The site on this target, a transcription repressor from a monocot plant (Liliopsida), posed a problem of mixed chemistry. Its helices exposed leucines, methionines and aromatic rings alongside acidic and basic side chains, so an antibody Fv had to cover greasy surface while accommodating the charges around it. All structures and binding outcomes here came from a model's predictions, and none was measured experimentally.

Target sequence: MEEAKPETGIEESITMSISSEDPYQDFRASMEEMVVAHELREWHSLQELLHCYLRLNERKNHKVIMLAFVDLLMQLMEMEKEV

Starting Fv: VH: QVQLVQSGAEVKKPGSSVKVSCKASGGILSGAPVGWVRQAPGQGLEWVGSVDPSNGKTNYARKFQGRVTITADKSSNIAYMELTSLRFEDTAVYYCARDLLIGDFGSGDHPSAVILVWGQGTTVTVSS VL: QSALTQPPSASGSPGQSVTISCTGTYNDIGYDYYVSWYQQHAGKVPKLMIFEDERRPSGVPDRFSGSKSGNTASLTVSGLQAEDEADYYCSSYDSSESYLVFGGGTKLTVL

Here is the predicted structure of the unmutated complex.
């Protein structure tokens, strides 16, 4: 019941597979895809993205999700400097 | 371009007040919490406090409770830090910063308190 | 008095490695809260070098590395270069303060 999502396929793309060999890379790539697909450019929308990942994934993955998110923020900030 | 631009240097007398502004120049961190850190001449970094622009919630270091007020105007993207009852030891450079306290959404998680962006600093000199 | 203890100075010759320590208490580093490290050149604003104990932001050379054990975090600068001469500060969340605390800073001199 909690699995309902507003956009088709979004929850599936942000939920890590049990068989993941590299959880950091899976979350990192998923987050980058979401940022591009939804043109996320503001803090509030990025913060909501993080909350979705934390809500929809098991606690054992929350540390790696936080790491991937902070790395994503750093990358996005660096890209802004070059524009 | 992500930048935090602060108001200019201030010279103040003991017992007076100072209000420093910090404007975000846009970018991806517009709307993120704003923290304030100070550095007295030849000294280290010291946390002052923060504000979340979305709800106005503040967090002040114990040392500054009762003397500091930190606010944000989200329509202008300007945050302010006001320090009252100034003393000689309040002479310092005051930095605003994008403070990301990415909190624990359940027990066992660790806050990722990190400062990603610093303003250029505002020198406040308290002198007779 | 800073909540986290750092040596006031450190030095090394070009090409060598230098390690800067940062010691806290069970309320901060000892509770395994994340440690960040900031570099500050004279007259400049601080810059984030390490976060979450060992992670480097994009654009920070991999010769900067962080580690943590017990109450102590360490920043290691390998392949020391002249531009590494700066002040270095550690920081951590501290539960007794309810926010960020900093070390007293270490002045790194390149000989």

Binder residues carry H: for the heavy chain or L: for the light chain, and target residues have no prefix. Numbering is sequential along each chain and follows no antibody scheme. Each variant was compared with the parent sequence, the best design up to that point.

Changing H:Ile28 to Tyr, in CDR-H1, was predicted to leave binding about the same. The isoleucine had rested against Arg41, Leu46, Leu76, Met77 and Glu80, with backbone hydrogen bonds to Trp43 and Glu80. Tyrosine kept all of this except the Met77 contact. The position apparently had room for a ring but drew no benefit from it, and isoleucine stayed.

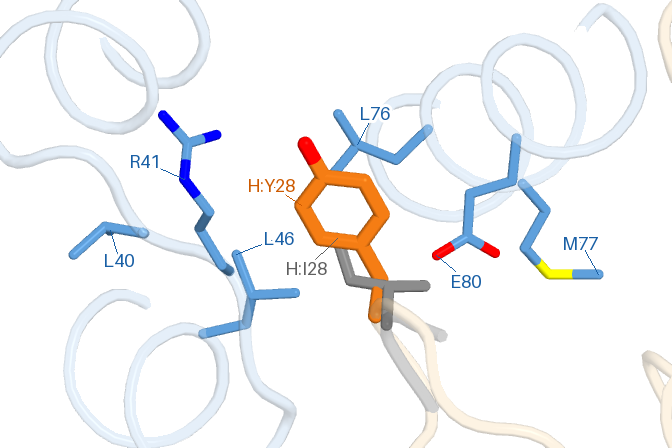
H:Ile28 to Tyr beside Arg41, Leu46, Leu76, Met77 and Glu80, with the old side chain gray, the new one orange and target residues blue. Here and below, any dashes link polar atoms that lie close in one sampled model; the text follows the consensus of the predictions, so the two can differ.

The combination of H:Ile28 to Leu and H:Ala32 to Thr in CDR-H1 with H:Leu100 to Ile in CDR-H3 was predicted to weaken binding. In the parent sequence all three positions had met Trp43, the first through its backbone and the others through nonpolar contact. The variant could not be placed reliably, so its contacts were unknown. Altered branching around the indole may have spoiled the fit, but no single substitution could be blamed.

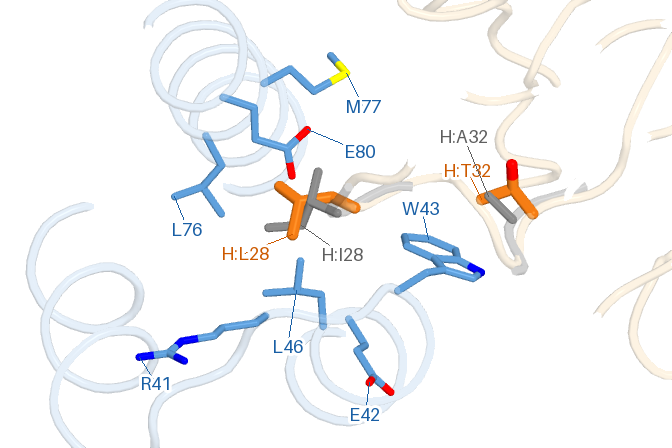
H:Ile28 to Leu and H:Ala32 to Thr near Trp43, Leu46 and Met77.

H:Gly27 to Tyr in CDR-H1, together with H:Phe105 to Leu and H:Leu116 to Asn in CDR-H3, gave a large predicted loss. The glycine had only grazed Glu80, while the phenylalanine had covered Leu54 and the leucine had lain against Met74 and Met77. No dependable binding geometry emerged. A polar amide beside two methionines was a plausible liability, as were the lost ring and the added bulk at a glycine.

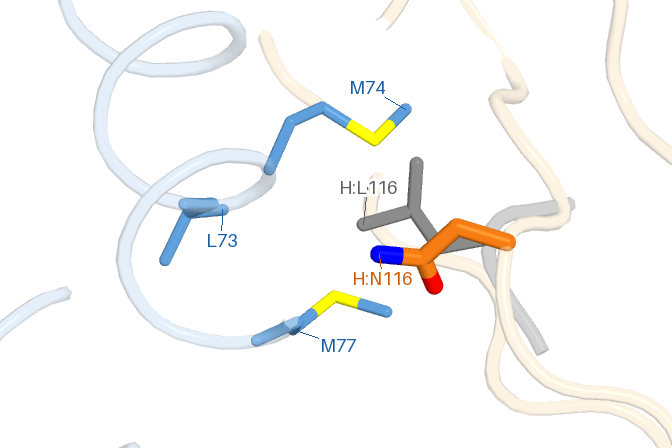
H:Leu116 to Asn near Leu73, Met74 and Met77, with the variant overlaid on the parent's pose.

Substituting H:Leu29 to Trp, in CDR-H1, was computed to be favorable. Leucine had touched only Met77, whereas the indole also reached Trp43 and Leu73, and the extra nonpolar coverage may have helped. The pose shifted as well. H:Gln3 gained contact with Met77 and a hydrogen bond to Glu80, and H:Ile28 exchanged Arg41 for Leu73, while H:Ile102 left Phe69 and H:Leu116 left Met74. This variant became the parent sequence.

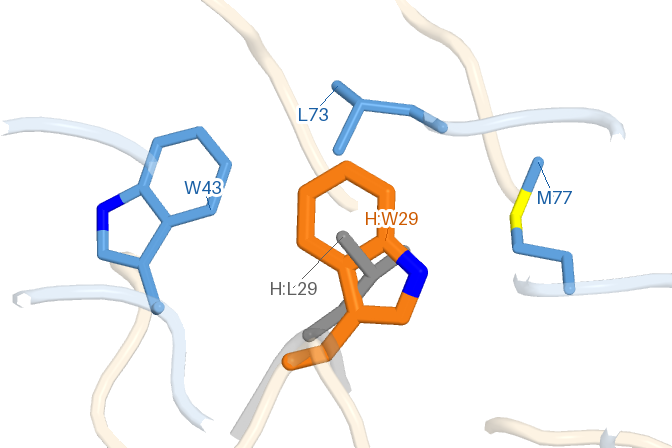
H:Leu29 to Trp beside Trp43, Leu73 and Met77.

A variant carrying H:Ile102 to Leu and H:Ser107 to Lys in CDR-H3, plus L:Ser58 to Asn in CDR-L2, was predicted to be very harmful. The isoleucine had contacted Met66, and the heavy and light chain serines had made backbone hydrogen bonds with Arg59 and Asp71, respectively. The model could not settle on a complex. Repulsion between the new lysine and Arg59 was one possible cause, though it was not tested alone.

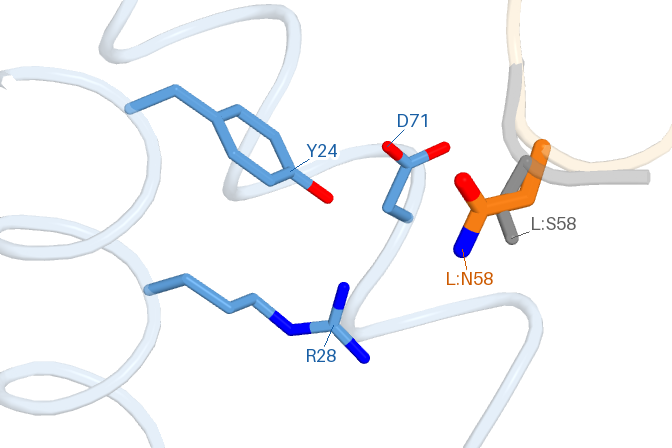
L:Ser58 to Asn near Tyr24, Arg28 and Asp71.

On its own, H:Phe105 to Tyr in CDR-H3 produced a predicted loss. Phenylalanine had sat against His51 and Leu54. Tyrosine retained both, added Leu50 and formed a hydrogen bond to Gln47, so the contacts did not explain the outcome. Stripping water from the hydroxyl may have cost more than the new bond returned. Phenylalanine was kept.

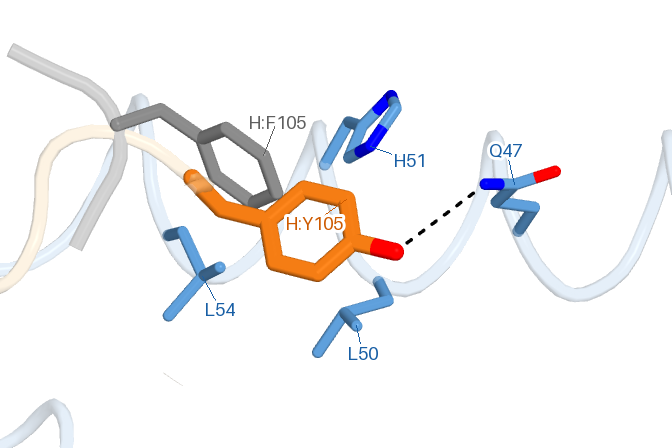
H:Phe105 to Tyr among Gln47, Leu50, His51 and Leu54.

Combining H:Pro33 to Tyr in CDR-H1 with H:Ile102 to Tyr and H:Ser107 to Gly in CDR-H3 was predicted to weaken binding greatly. The parent's proline had brushed Trp43, its isoleucine had met Met66, and its serine had a backbone hydrogen bond with Arg59. No trustworthy arrangement was found for the variant. The added rings could have crowded the interface, and losing a proline while gaining a glycine could have loosened the loops.

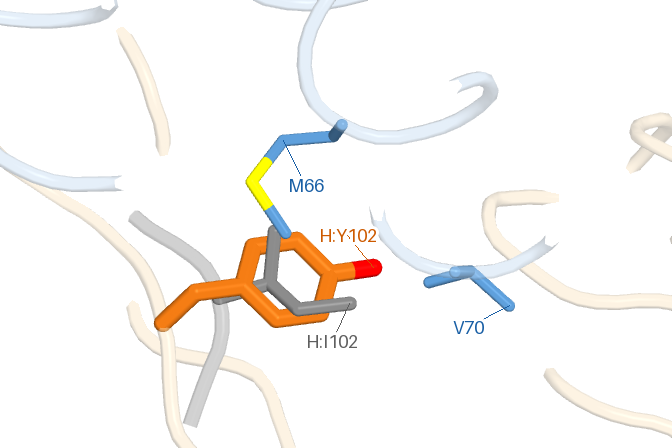
H:Ile102 to Tyr near Met66 and Val70.

For L:Arg55 to Leu, in CDR-L2, the result was a large predicted gain. The arginine had formed a salt bridge with Asp71 in the starting design, but in this parent it only lay against Lys63 and Leu67. Leucine kept both contacts, probably suiting Leu67 while removing a positive charge from beside Lys63. Consistent with that reading, L:Glu54 gained a salt bridge and L:Glu52 a backbone hydrogen bond with the lysine. H:Gln3 lost its bond to Glu80, and H:Ile28 and H:Trp29 lost Leu73. The substitution was carried forward.

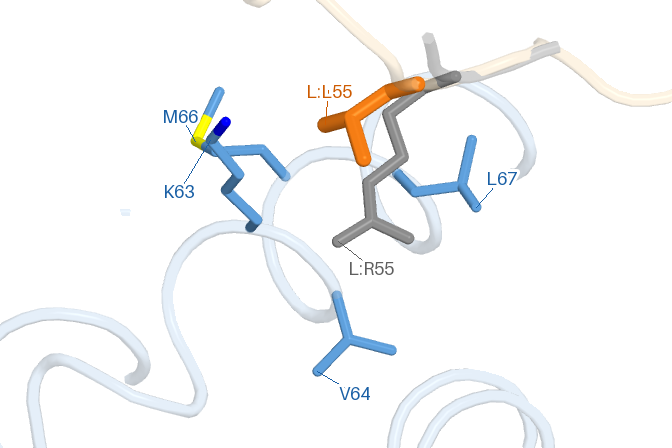
L:Arg55 to Leu beside Lys63, Met66 and Leu67.

H:Trp29 to Leu in CDR-H1, with H:Ile102 to Leu and H:Ser107 to Asp in CDR-H3, was predicted to strengthen binding. The tryptophan by then contacted only Met77, which the restored leucine also did. H:Ile102 had lacked a stable partner, but leucine reached Leu50, Met66 and Phe69. Aspartate, like serine, barely reached Arg59, although its charge suited that neighbor. Elsewhere H:Ile28 regained Leu73, and H:Ser30 and H:Leu101 made backbone hydrogen bonds with Trp43 and Gln47, respectively.

The new hydrophobic contacts were an appealing explanation, but the credit could not be divided, and H:Leu102 had also appeared in an earlier variant with a large predicted loss. All three substitutions entered the parent sequence.

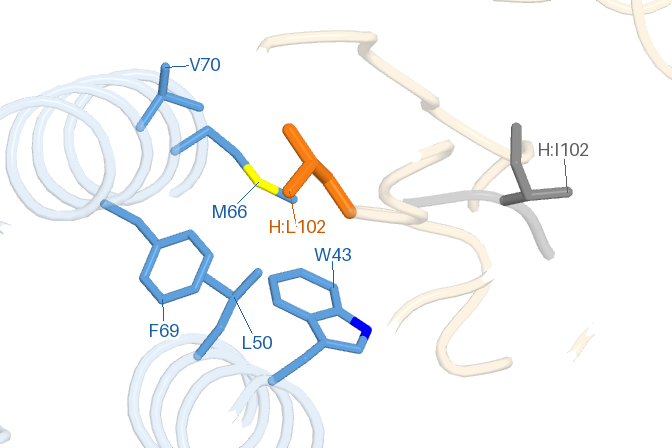
H:Ile102 to Leu near Leu50, Met66 and Phe69, with the old binder overlaid on the new pose.

Within CDR-L2, the set of L:Leu55 to Thr, L:Arg56 to His and L:Ser58 to Tyr was computed to be strongly unfavorable. Threonine kept the leucine's contact with Leu67 but lost Lys63. Histidine skimmed Leu67 as arginine had, and tyrosine preserved the serine's contact and backbone bond with Asp71. Farther away, H:Leu101 lost its bond to Gln47 and H:Phe105 lost His51, suggesting that the changes had disturbed the seating of the whole Fv. The parent sequence was retained.

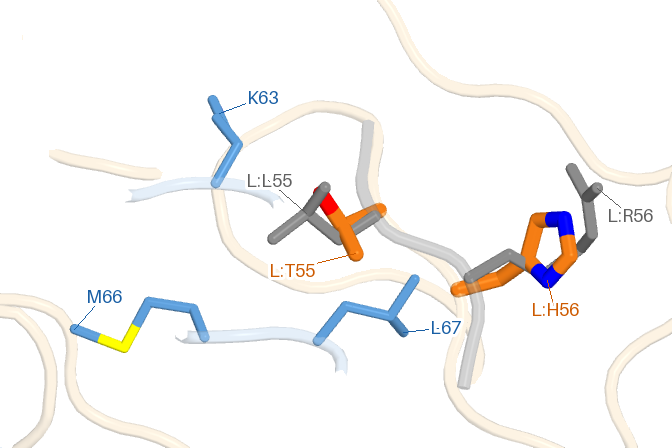
L:Leu55 to Thr and L:Arg56 to His near Lys63, Met66 and Leu67.

The CDR-H1 substitution H:Ser30 to Arg made no appreciable difference to predicted binding. Arginine kept the serine's backbone bond with Trp43, and added contact with Glu42 and a hydrogen bond to the Arg41 backbone. Such contacts on a target loop may have been too exposed to water to count for much, and serine remained.

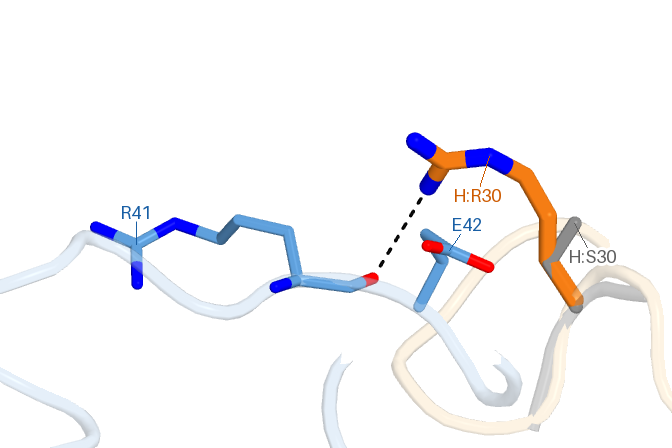
H:Ser30 to Arg beside Arg41 and Glu42.

In CDR-L1, L:Tyr34 to Phe was predicted to be harmless. Tyrosine had only a marginal contact with Lys63, and phenylalanine had no persistent partner, so the hydroxyl seemed dispensable. The salt bridge between H:Asp109 and Arg59 also disappeared without evident cost. The variant was not adopted.

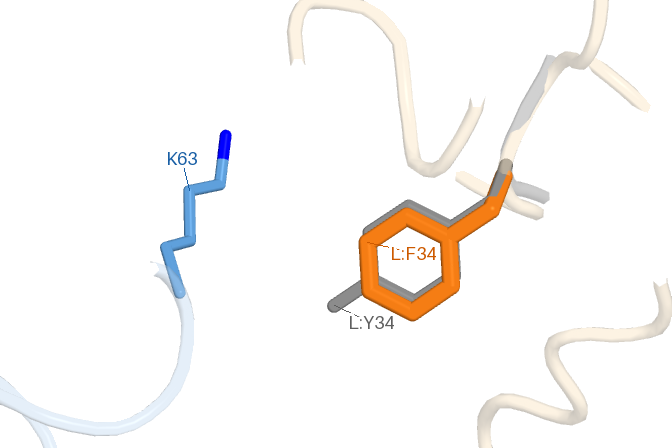
L:Tyr34 to Phe near Lys63.

L:Asp32 to Gly, also in CDR-L1, was computed to be neutral. Neither residue engaged the target consistently, which probably explained why removing a charge mattered so little. Aspartate stayed.

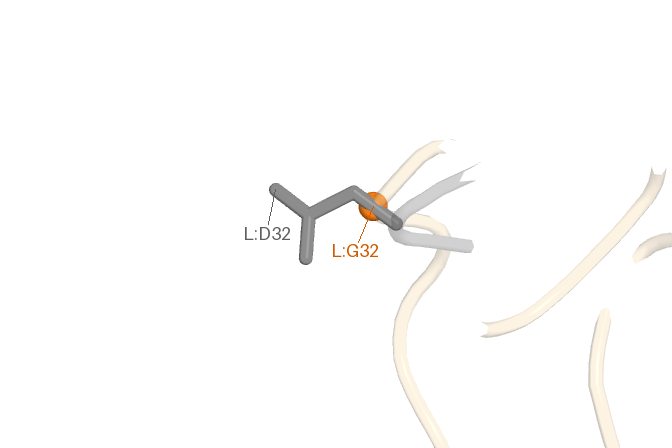
L:Asp32 to Gly, with no target residue close enough to draw.

With H:Asp109 to Asn in CDR-H3, predicted binding was essentially unchanged. The salt bridge with Arg59 gave way to a hydrogen bond with His62, and H:Asp107 picked up contact with Leu54. One polar interaction apparently stood in for another, and the parent sequence was left as it was.

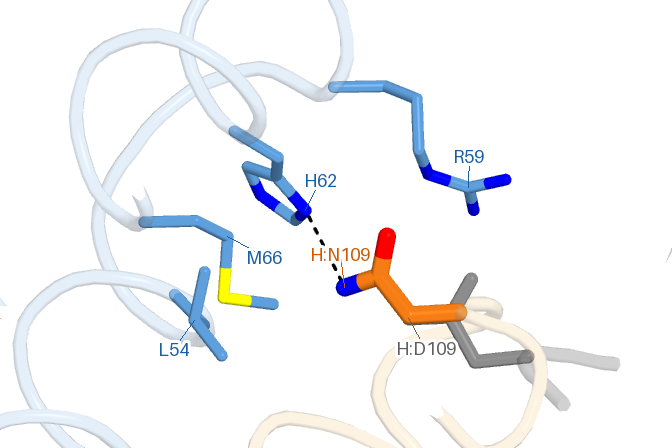
H:Asp109 to Asn near Leu54, Arg59 and His62.

Introducing H:Gly103 to Asp and H:Leu116 to Tyr in CDR-H3, along with L:Leu55 to Met in CDR-L2, was predicted to weaken binding sharply. The glycine had glanced off Met66, and aspartate found no lasting partner. Tyrosine kept Met77 but traded Val70 and Leu73 for Met74, while methionine retained Lys63 and Leu67. H:Leu102 lost Phe69, and the backbone bonds of H:Ser30 and H:Leu101 broke. New contacts of H:Asp104 with Met66, H:Phe105 with Arg59 and L:Asp53 with Lys63 evidently did not compensate. Added bulk or charge may have displaced CDR-H3, but the cause was not isolated, and the variant was set aside.

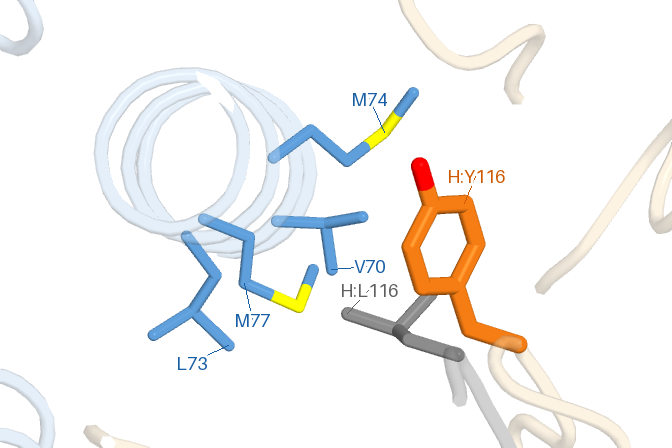
H:Leu116 to Tyr among Val70, Leu73, Met74 and Met77.

The best design overall differed from the start by H:Ile102 to Leu, H:Ser107 to Asp and L:Arg55 to Leu. It showed a large predicted gain over the starting Fv, with a confidently modelled interface.

Final Fv: VH: QVQLVQSGAEVKKPGSSVKVSCKASGGILSGAPVGWVRQAPGQGLEWVGSVDPSNGKTNYARKFQGRVTITADKSSNIAYMELTSLRFEDTAVYYCARDLLLGDFGDGDHPSAVILVWGQGTTVTVSS VL: QSALTQPPSASGSPGQSVTISCTGTYNDIGYDYYVSWYQQHAGKVPKLMIFEDELRPSGVPDRFSGSKSGNTASLTVSGLQAEDEADYYCSSYDSSESYLVFGGGTKLTVL

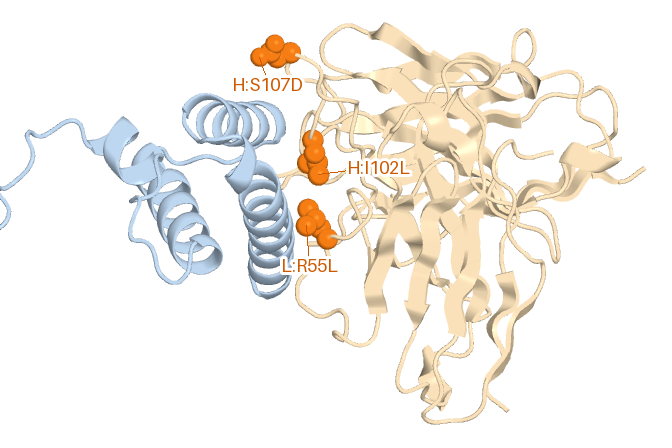
The whole final complex, with the target pale blue, the binder pale orange and side chains that differ from the start as orange spheres.

The predictions favored hydrophobic coverage of the helices, braced by backbone hydrogen bonds to Trp43, Gln47, Lys63, Asp71 and Glu80. Aliphatic side chains carried much of the interface: H:Ile28, H:Leu29 and H:Leu116 around Met77, H:Ala32 and H:Leu100 at Trp43, and H:Leu102 at Leu50, Met66 and Phe69. Position H:28 tolerated tyrosine, and tryptophan was predicted to help at H:29 in an earlier parent. H:105 preferred phenylalanine to tyrosine beside His51 and Leu54, and the framework residue L:Phe51 covered Met66, Leu67 and Val70. The clearest single preference was for leucine over arginine at L:55, with acidic neighbors engaging Lys63.

Polar changes at H:30, H:109, L:32 and L:34 offered no predicted gain. The predictions argued against a positive charge at L:55 and a hydroxyl at H:105. More tentatively, because the evidence came from combined substitutions, they disfavored polar or bulky replacements for H:Leu116, lysine beside Arg59, and changes that unseated the backbone bonds to Trp43 and Gln47.